A nanobody against the C-terminal domain of an AMP-binding enzyme

The surface this nanobody covered ran from a proline-rich loop, across the face of a helix, to the edge of a strand, and it mixed nonpolar patches with acidic side chains. It belonged to an AMP-binding enzyme C-terminal domain-containing protein from Burkholderiales.

Here is the target: MIEEPMHGHPAVALAAAVGRPDAHAGEVPAVYVQLRPGATATPAELQDWAQAHIVERAAWPKEVKILPTLPTTPVGKIFKPALTDMEIESVVQDEARSAGISLRSCSVLRDPQRGIVVRWAADQDDGALAQRLGRFTFQTERV

And here is the starting nanobody: QVQLVESGGGLVQPGRSLRLSCAASGYIGSGSALAWYRQAPGKQRELVASIFNEDFKNYADSVKGRFTISRDNGKNTVYLQMNSLKPEDTAVYYCNVSSTDYWGQGTQVTVSS

A model of the two together, with the target as the first chain:
């Protein structure tokens, strides 16, 4: 639904849609794109393409991110868990920035029993980031 | 904005090795793909290597088997180990955080007899 319209853009070699955690909606669409060699396009240009070619407005990505290569398995399939982990870390970094907190580290752990767990460290001594992250569906651990 | 500083370039003979470093001024998490590019005179900048993490690395065919990309998140640093250097590897090498338009100043690598 999302990926096929994105592949219609002449600059796009690969596209992958994953979920981005969202405090209000639970999850919103995020799109990663690998461009064809030598091709140029901006994230804004690809966002406009998505809005013009994806019929369902709820599926419109909030933003399109361009990577030099998408993570693929040896047989060439896109490995979406790596992209999902990138989105989760991006959310945590955005929340830290909003709280005025500098992260020392952030990692995403996938646990069969606990689900997605984000482990993070920062030097600051309040609970502001932990409180902000409590609005999302993933678990967090301050380390 | 994260600032990037490349280092480790130089003049070397064919068959020798160099290790390039790219130091970042701030936290660069796994939420950003890191890459090395190069640009020879009169040519377009080309991707040399990229890394998400140790499980997901990519290389240009021309350097595969000779170059190794790695990252040390504790030091906010990306490395490019370049072995068996050839004259055609001569270029300015740049590191980049591919989710943004950040470019360092580059480091010159010259391979000649």
């Amino acid at each position: 639904m999302i990926e096929e319209p994105m592949h219609g853009h002449p600059a796009v070699a690969l596209a992958a849609a994953v979920g981005r955690p969202d405090a209000h909606a639970g999850e919103v669409p995020a799109v990663y794109v690998q461009l064809r060699p030598g091709a140029t396009a901006t994230p804004a240009e690809l966002q406009d393409w998505a809005q013009a070619h994806i019929v369902e407005r709820a599926a419109w990505p909030k933003e399109v991110k361009i990577l030099p290569t998408l993570p693929t398995t040896p047989v060439g399939k896109i490995f979406k868990p790596a992209l999902t982990d990138m989105e989760i870390e991006s959310v945590v970094q955005d929340e830290a920035r909003s709280a005025g907190i500098s992260l020392r580290s952030c990692s995403v752990l996938r646990d069969p029993q606990r689900g997605i767990v984000v482990r993070w460290a920062a030097d600051q001594d309040d609970g502001a980031l932990a409180q902000r992250l409590g609005r999302f569906t993933f678990q967090t651990e301050r380390v | 904005q994260v600032q990037l500083v490349e280092s480790g370039g130089g003049l070397v003979q064919p068959g020798r090795s160099l290790r390039l470093s790219c130091a970042a001024s701030g936290y660069i998490g796994s939420g950003s793909a890191l890459a090395w590019y190069r640009q020879a005179p009169g040519k377009q900048r080309e991707l040399v290597a990229s890394i998400f993490n140790e499980d997901f690395k990519n290389y240009a065919d021309s350097v595969k088997g000779r170059f190794t990309i790695s990252r040390d998140n504790g030091k906010n640093t990306v490395y490019l180990q370049m072995n068996s250097l050839k004259p055609e590897d001569t270029a300015v090498y740049y590191c980049n955080v591919s989710s943004t338009d950040y470019w360092g100043q580059g480091t010159q690598v010259t391979v000649s007899s």

Nothing was measured in a lab: every structure was modelled, and every effect was judged by computation. I number residues sequentially along each chain, without an antibody numbering scheme.

At the start, the binder's CDR1 lay against the target's helix residue E89 and strand residues R104 to C106, while CDR2 covered the target's loop around P71. Each variant was built on the best design so far, which I call the template.

We began with Y27W in CDR1 and N58H in CDR2, and with both in place, predicted binding stayed level. Y27 had hydrogen-bonded to the target's E89 and C106 backbone. Tryptophan gave up those bonds but still lay against the strand, reaching L103. H58 likewise touched the target's T69 without asparagine's hydrogen bond. Those bonds looked dispensable, though the mutations could have offset each other. Neither was kept.

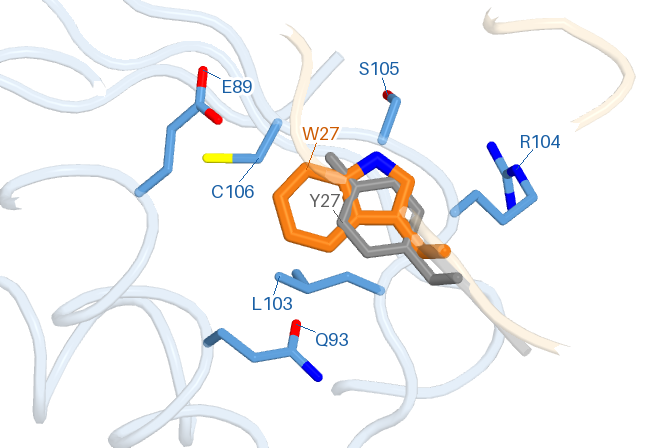
Y27W beside target E89, Q93 and L103 to C106, with the old side chain gray, the new one orange and target residues blue, as in all close-ups. The close-ups each come from a single predicted structure, whose polar contacts are dashed; the text goes by what most predictions agree on, which may be fewer bonds.

The S98A variant, altered in CDR3, seemed in the model to bind about as strongly as the template. Serine had only grazed the target's I66 and L67, whereas alanine rested on P68. Elsewhere, the binder's N58 lost its bond to T69. The template stayed.

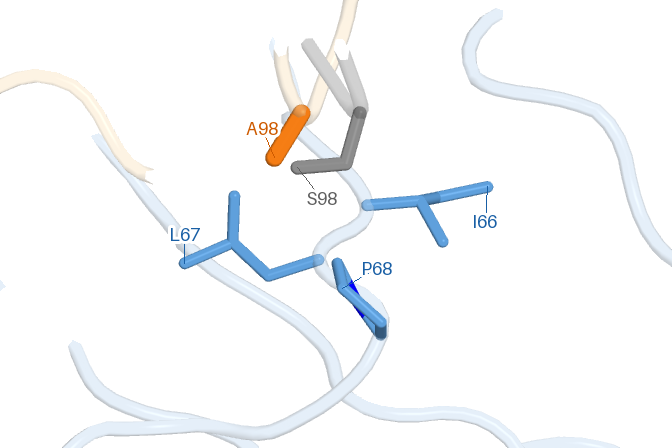
S98A with target I66, L67 and P68.

Combining F52N in CDR2 with S98V gave a far weaker predicted binder. The model could not place this variant reliably, so there were no new contacts to read. F52 had sat among the target's L67, P71, L83 and M86, and a small polar amide would suit that greasy patch poorly. That made F52N my suspect, although the pair could not separate the two effects.

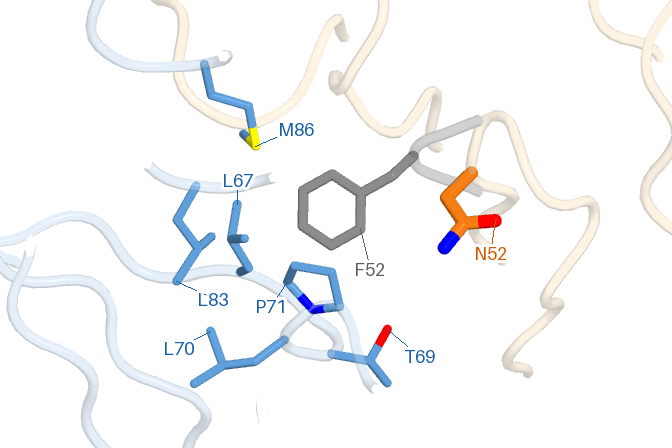
F52N with target L67, T69, L70, P71, L83 and M86.

With N53P and E54L in CDR2, predicted binding rose sharply. Neither original residue had held a steady contact. Now P53 lay on the target's helix at A82, D85 and M86, and L54 covered its F79 and P81. The binder's A33 also reached M86 as F52 left it, and S30 paired backbone to backbone with the target's C106. Covering nonpolar surface plausibly helped, as might removing a negative charge near an acidic helix. The credit belonged to the pair, and this became the template.

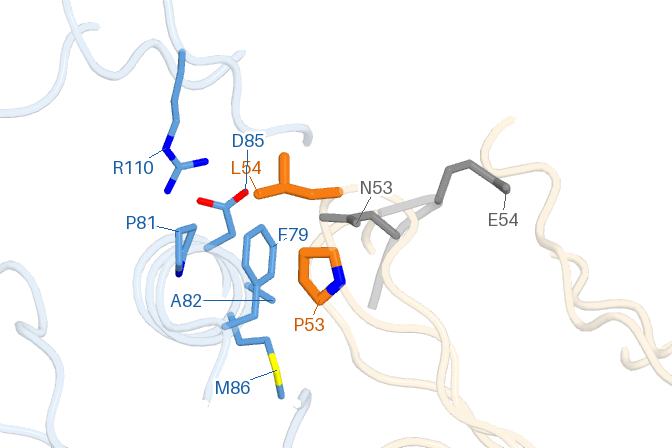
E54L and N53P with target F79, P81, A82, D85, M86 and R110, the old binder laid onto the new pose.

Next came G31T in CDR1 with F56Y in CDR2, a variant that appeared in the model to bind less strongly than the template. T31 added contact with the target's D85 and a hydrogen bond to E89, and Y56 bonded to the backbone of T72 and T73. But the binder's S30 lost its backbone bonds to E89 and C106. The new bonds may not have repaid that disturbance, and both mutations were dropped.

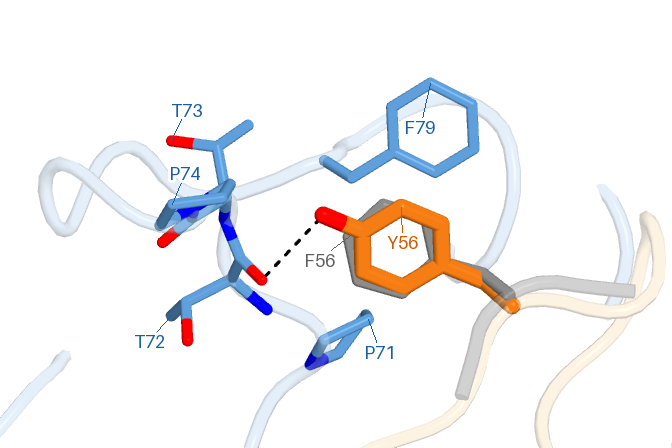
F56Y with target P71, T72, T73, P74 and F79.

As a variant of the template, S32A in CDR1 was predicted to be an equally effective binder. Serine had merely brushed the target's E89 and Q93, and alanine brushed E89, so apparently little was at stake. Serine stayed.

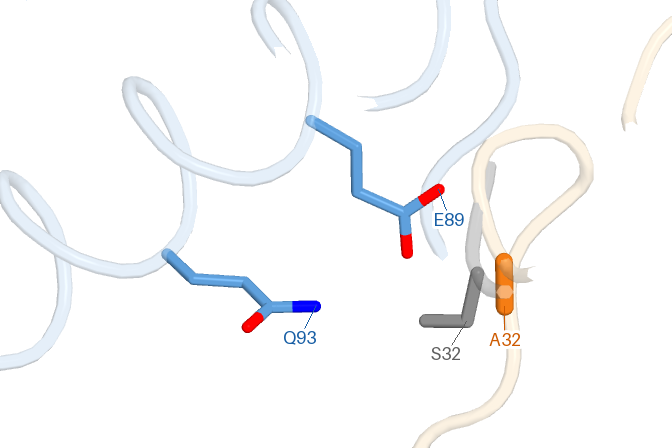
S32A with target E89 and Q93.

With Y27R, F52Y and the CDR3 mutation S99K together, predicted binding fell. Y27 had spread across the target's E89, Q93 and L103 to C106, but arginine held only R104. Y52 bonded to the target's T69 backbone while losing L70, and K99 found no steady partner where serine had skimmed L67. Losing the broad aromatic contact at 27 was a plausible cause, though any of the three could have contributed. None was kept.

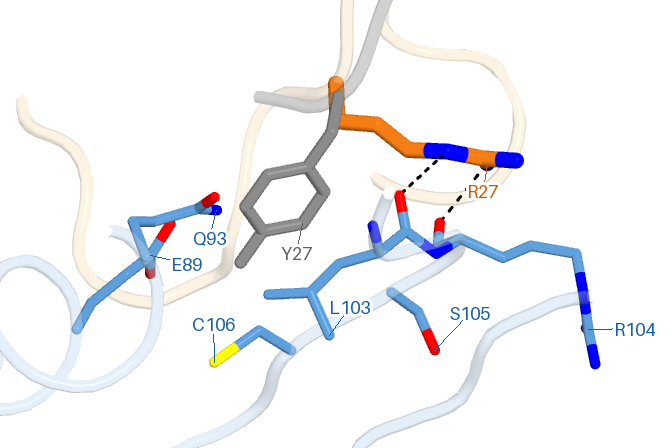
Y27R with target E89, Q93 and L103 to C106.

The variant carrying G31A and L54F seemed, by prediction, to bind less strongly than the template. A31 kept glycine's backbone bond to the target's E89 and added contact with D85. F54 retained F79 and P81 and extended to A82, D85 and R110, while the binder's Y27 slipped off R104. The contacts did not clearly explain the decline, and the template was unchanged.

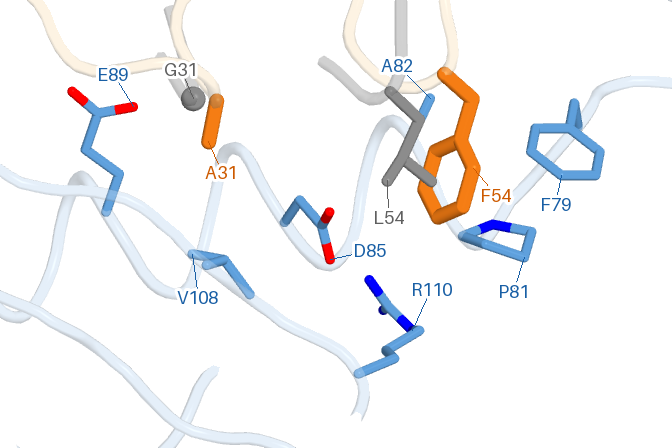
L54F and G31A with target F79, P81, A82, D85, E89, V108 and R110.

S50K, alone in CDR2, made a far weaker predicted binder. Serine had only just reached the target's T69. Lysine found no lasting contact, and the whole pose shifted, breaking the bonds from binder S30 to target C106 and from binder G31 to target E89. I inferred that the original arrangement could not accommodate a long, charged side chain here. It was discarded.

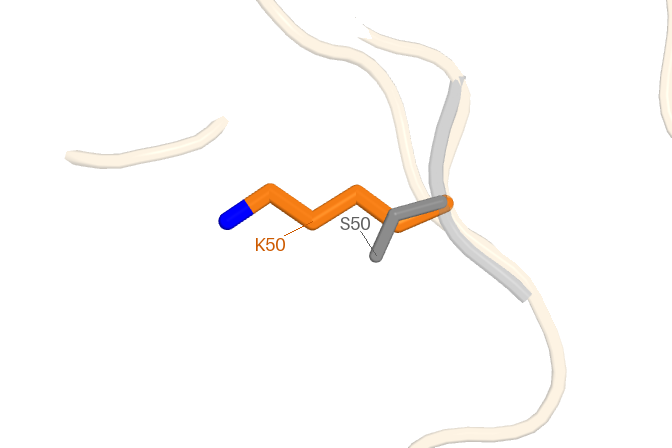
S50K, the old binder laid onto the new pose, with no target residue near enough to draw.

With F56Y on its own, predicted binding stayed level. Both rings lay on the target's P71, T72, T73 and F79, and this time the hydroxyl made no hydrogen bond. F56 remained. The result also suggested that the earlier decline with G31T and F56Y came from the threonine, or from the combination.

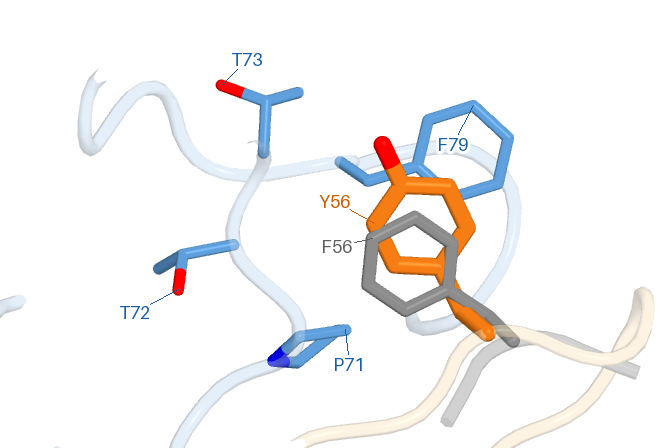
F56Y with target P71, T72, T73 and F79.

The G31Y and A33V variant, both mutations in CDR1, was expected to bind less strongly than the template. Y31 stretched from the target's helix to S107 and V108, and V33 added L67 and P68 to alanine's contact with M86. Meanwhile the binder's S30 lost its backbone pairing with C106, as it had with T31, and P53 left A82. Perhaps the added bulk displaced useful contacts. Neither mutation was carried forward.

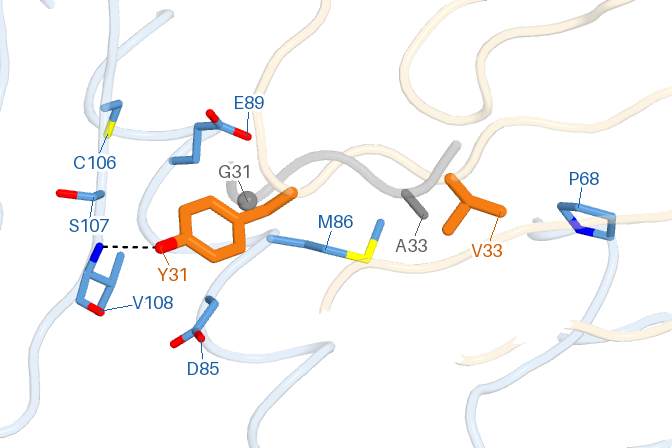
G31Y and A33V with target P68, D85, M86, E89, C106, S107 and V108.

Pairing S98A with S99D in CDR3 gave an equally effective binder in the prediction. Both serines had been at the fringe, near the target's L67, and their replacements stayed there. D99 came near the target's K65 but formed no salt bridge. The template stood.

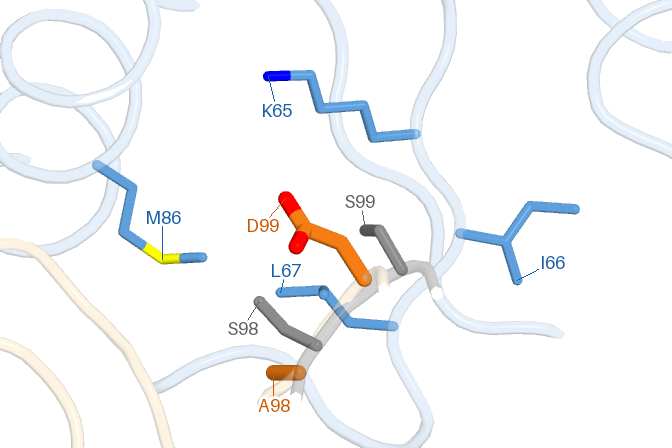
S99D and S98A with target K65, I66, L67 and M86.

With Y27F in place, predicted binding rose. Removing the hydroxyl cost the hydrogen bonds to the target's E89 and C106, yet the ring stayed on L103 to C106. The binder's S32 now bonded to E89, and S30 moved a hydrogen bond from the C106 backbone to that of V108. The ring was apparently the useful part, and losing the hydroxyl may have let the loop settle better. This became the template.

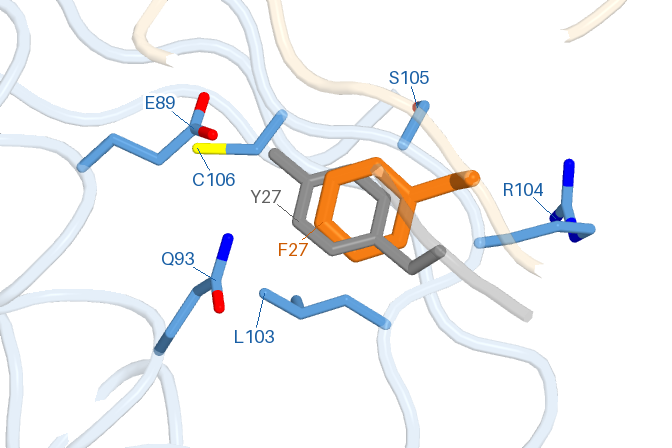
Y27F with target E89, Q93 and L103 to C106.

The S30G variant in CDR1 looked, in the model, to bind less strongly than this template. Serine had tied the target's helix to its strand, bonding to E89, C106 and V108 and touching S107. Glycine kept only a glancing contact with E89, and the binder's F27 lost R104. Even the backbone bonds went, suggesting that glycine's flexibility loosened the loop. S30 was retained.

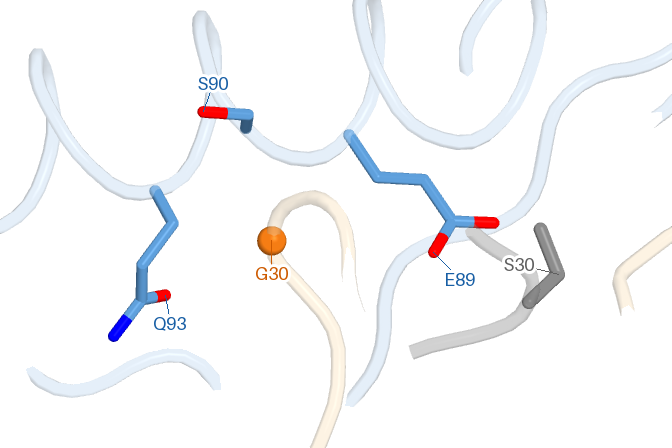
S30G with target E89, S90 and Q93, the old binder laid onto the new pose.

Together, G31A, F56V and S98V made a stronger predicted binder. A31 again added the target's D85 while keeping the backbone bond to E89. V56 held P71 and F79 but released T72 and T73, and the binder's N58 gained a hydrogen bond to T72. V98 rested on the target's P68, which serine had not reached. Compact nonpolar groups seemed to fit, though none could be credited alone, and all three entered the template. Their success also made L54F and F52N likelier culprits in the earlier pairs with G31A and S98V.

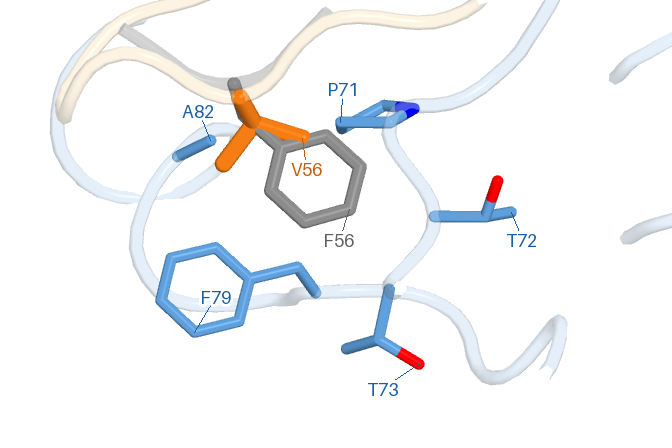
F56V with target P71, T72, T73, F79 and A82.

With G29V in CDR1 and P53D in CDR2, predicted binding fell steeply. Proline had fitted against the target's A82, D85 and M86. Aspartate touched only D85 and put a negative charge close to both D85 and E89, so repulsion was a likely contributor. V29 made no steady contact where glycine had grazed E89 and C106, and the binder's F27 lost Q93, L103 and R104, so the valine may have hurt too. Both were dropped.

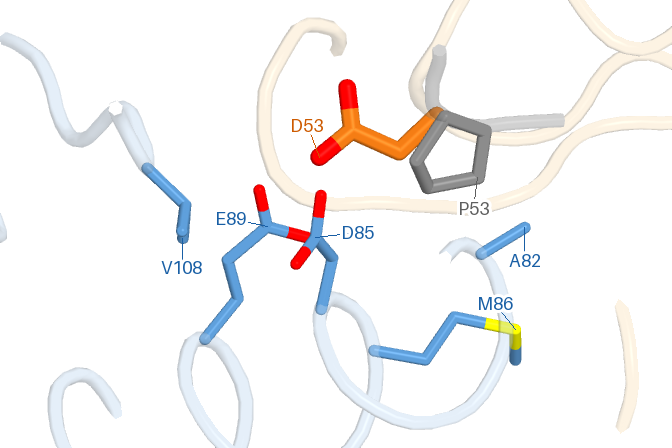
P53D with target A82, D85, M86, E89 and V108.

The best design overall therefore carried Y27F, G31A, N53P, E54L, F56V and S98V. It was predicted to bind far better than the starting nanobody, with a confidently modelled interface.

Here is its sequence: QVQLVESGGGLVQPGRSLRLSCAASGFIGSASALAWYRQAPGKQRELVASIFPLDVKNYADSVKGRFTISRDNGKNTVYLQMNSLKPEDTAVYYCNVVSTDYWGQGTQVTVSS

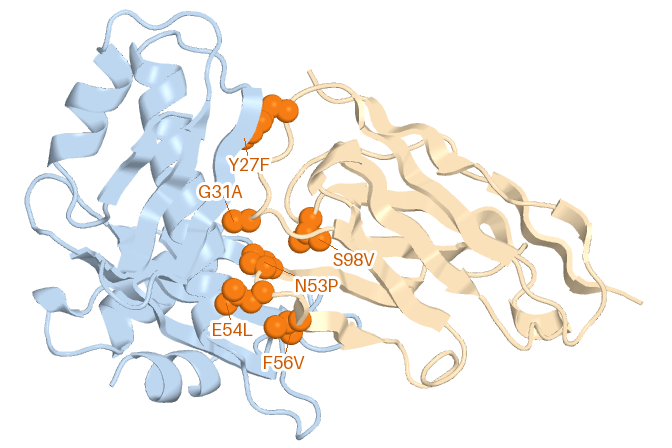
The whole final complex, target pale blue and binder pale orange, with side chains that differ from the start as orange spheres.

So what did this target want? In CDR1, the predictions favored an aromatic ring at 27, preferably phenylalanine, on the target's L103 to C106. They favored serine at 30, bridging the target's E89 and C106, followed by small residues at 31 to 33 against the helix. In CDR2 they favored nonpolar cover: F52 on the target's T69 to P71, P53 on A82, D85 and M86, and L54 and V56 around F79. The binder's N58 bonded to T72, and V98 in CDR3 rested on P68, though several of these preferences came only from combined mutations.

The predictions argued against lysine at 50 and glycine at 30. Less directly, they warned against negative charge facing the target's D85 and E89, replacing the rings at 27 or 52 with polar side chains, and extra bulk at 31 or 54. Added contacts alone were a poor guide, and the favored designs covered nonpolar surface while keeping CDR1 anchored to both helix and strand.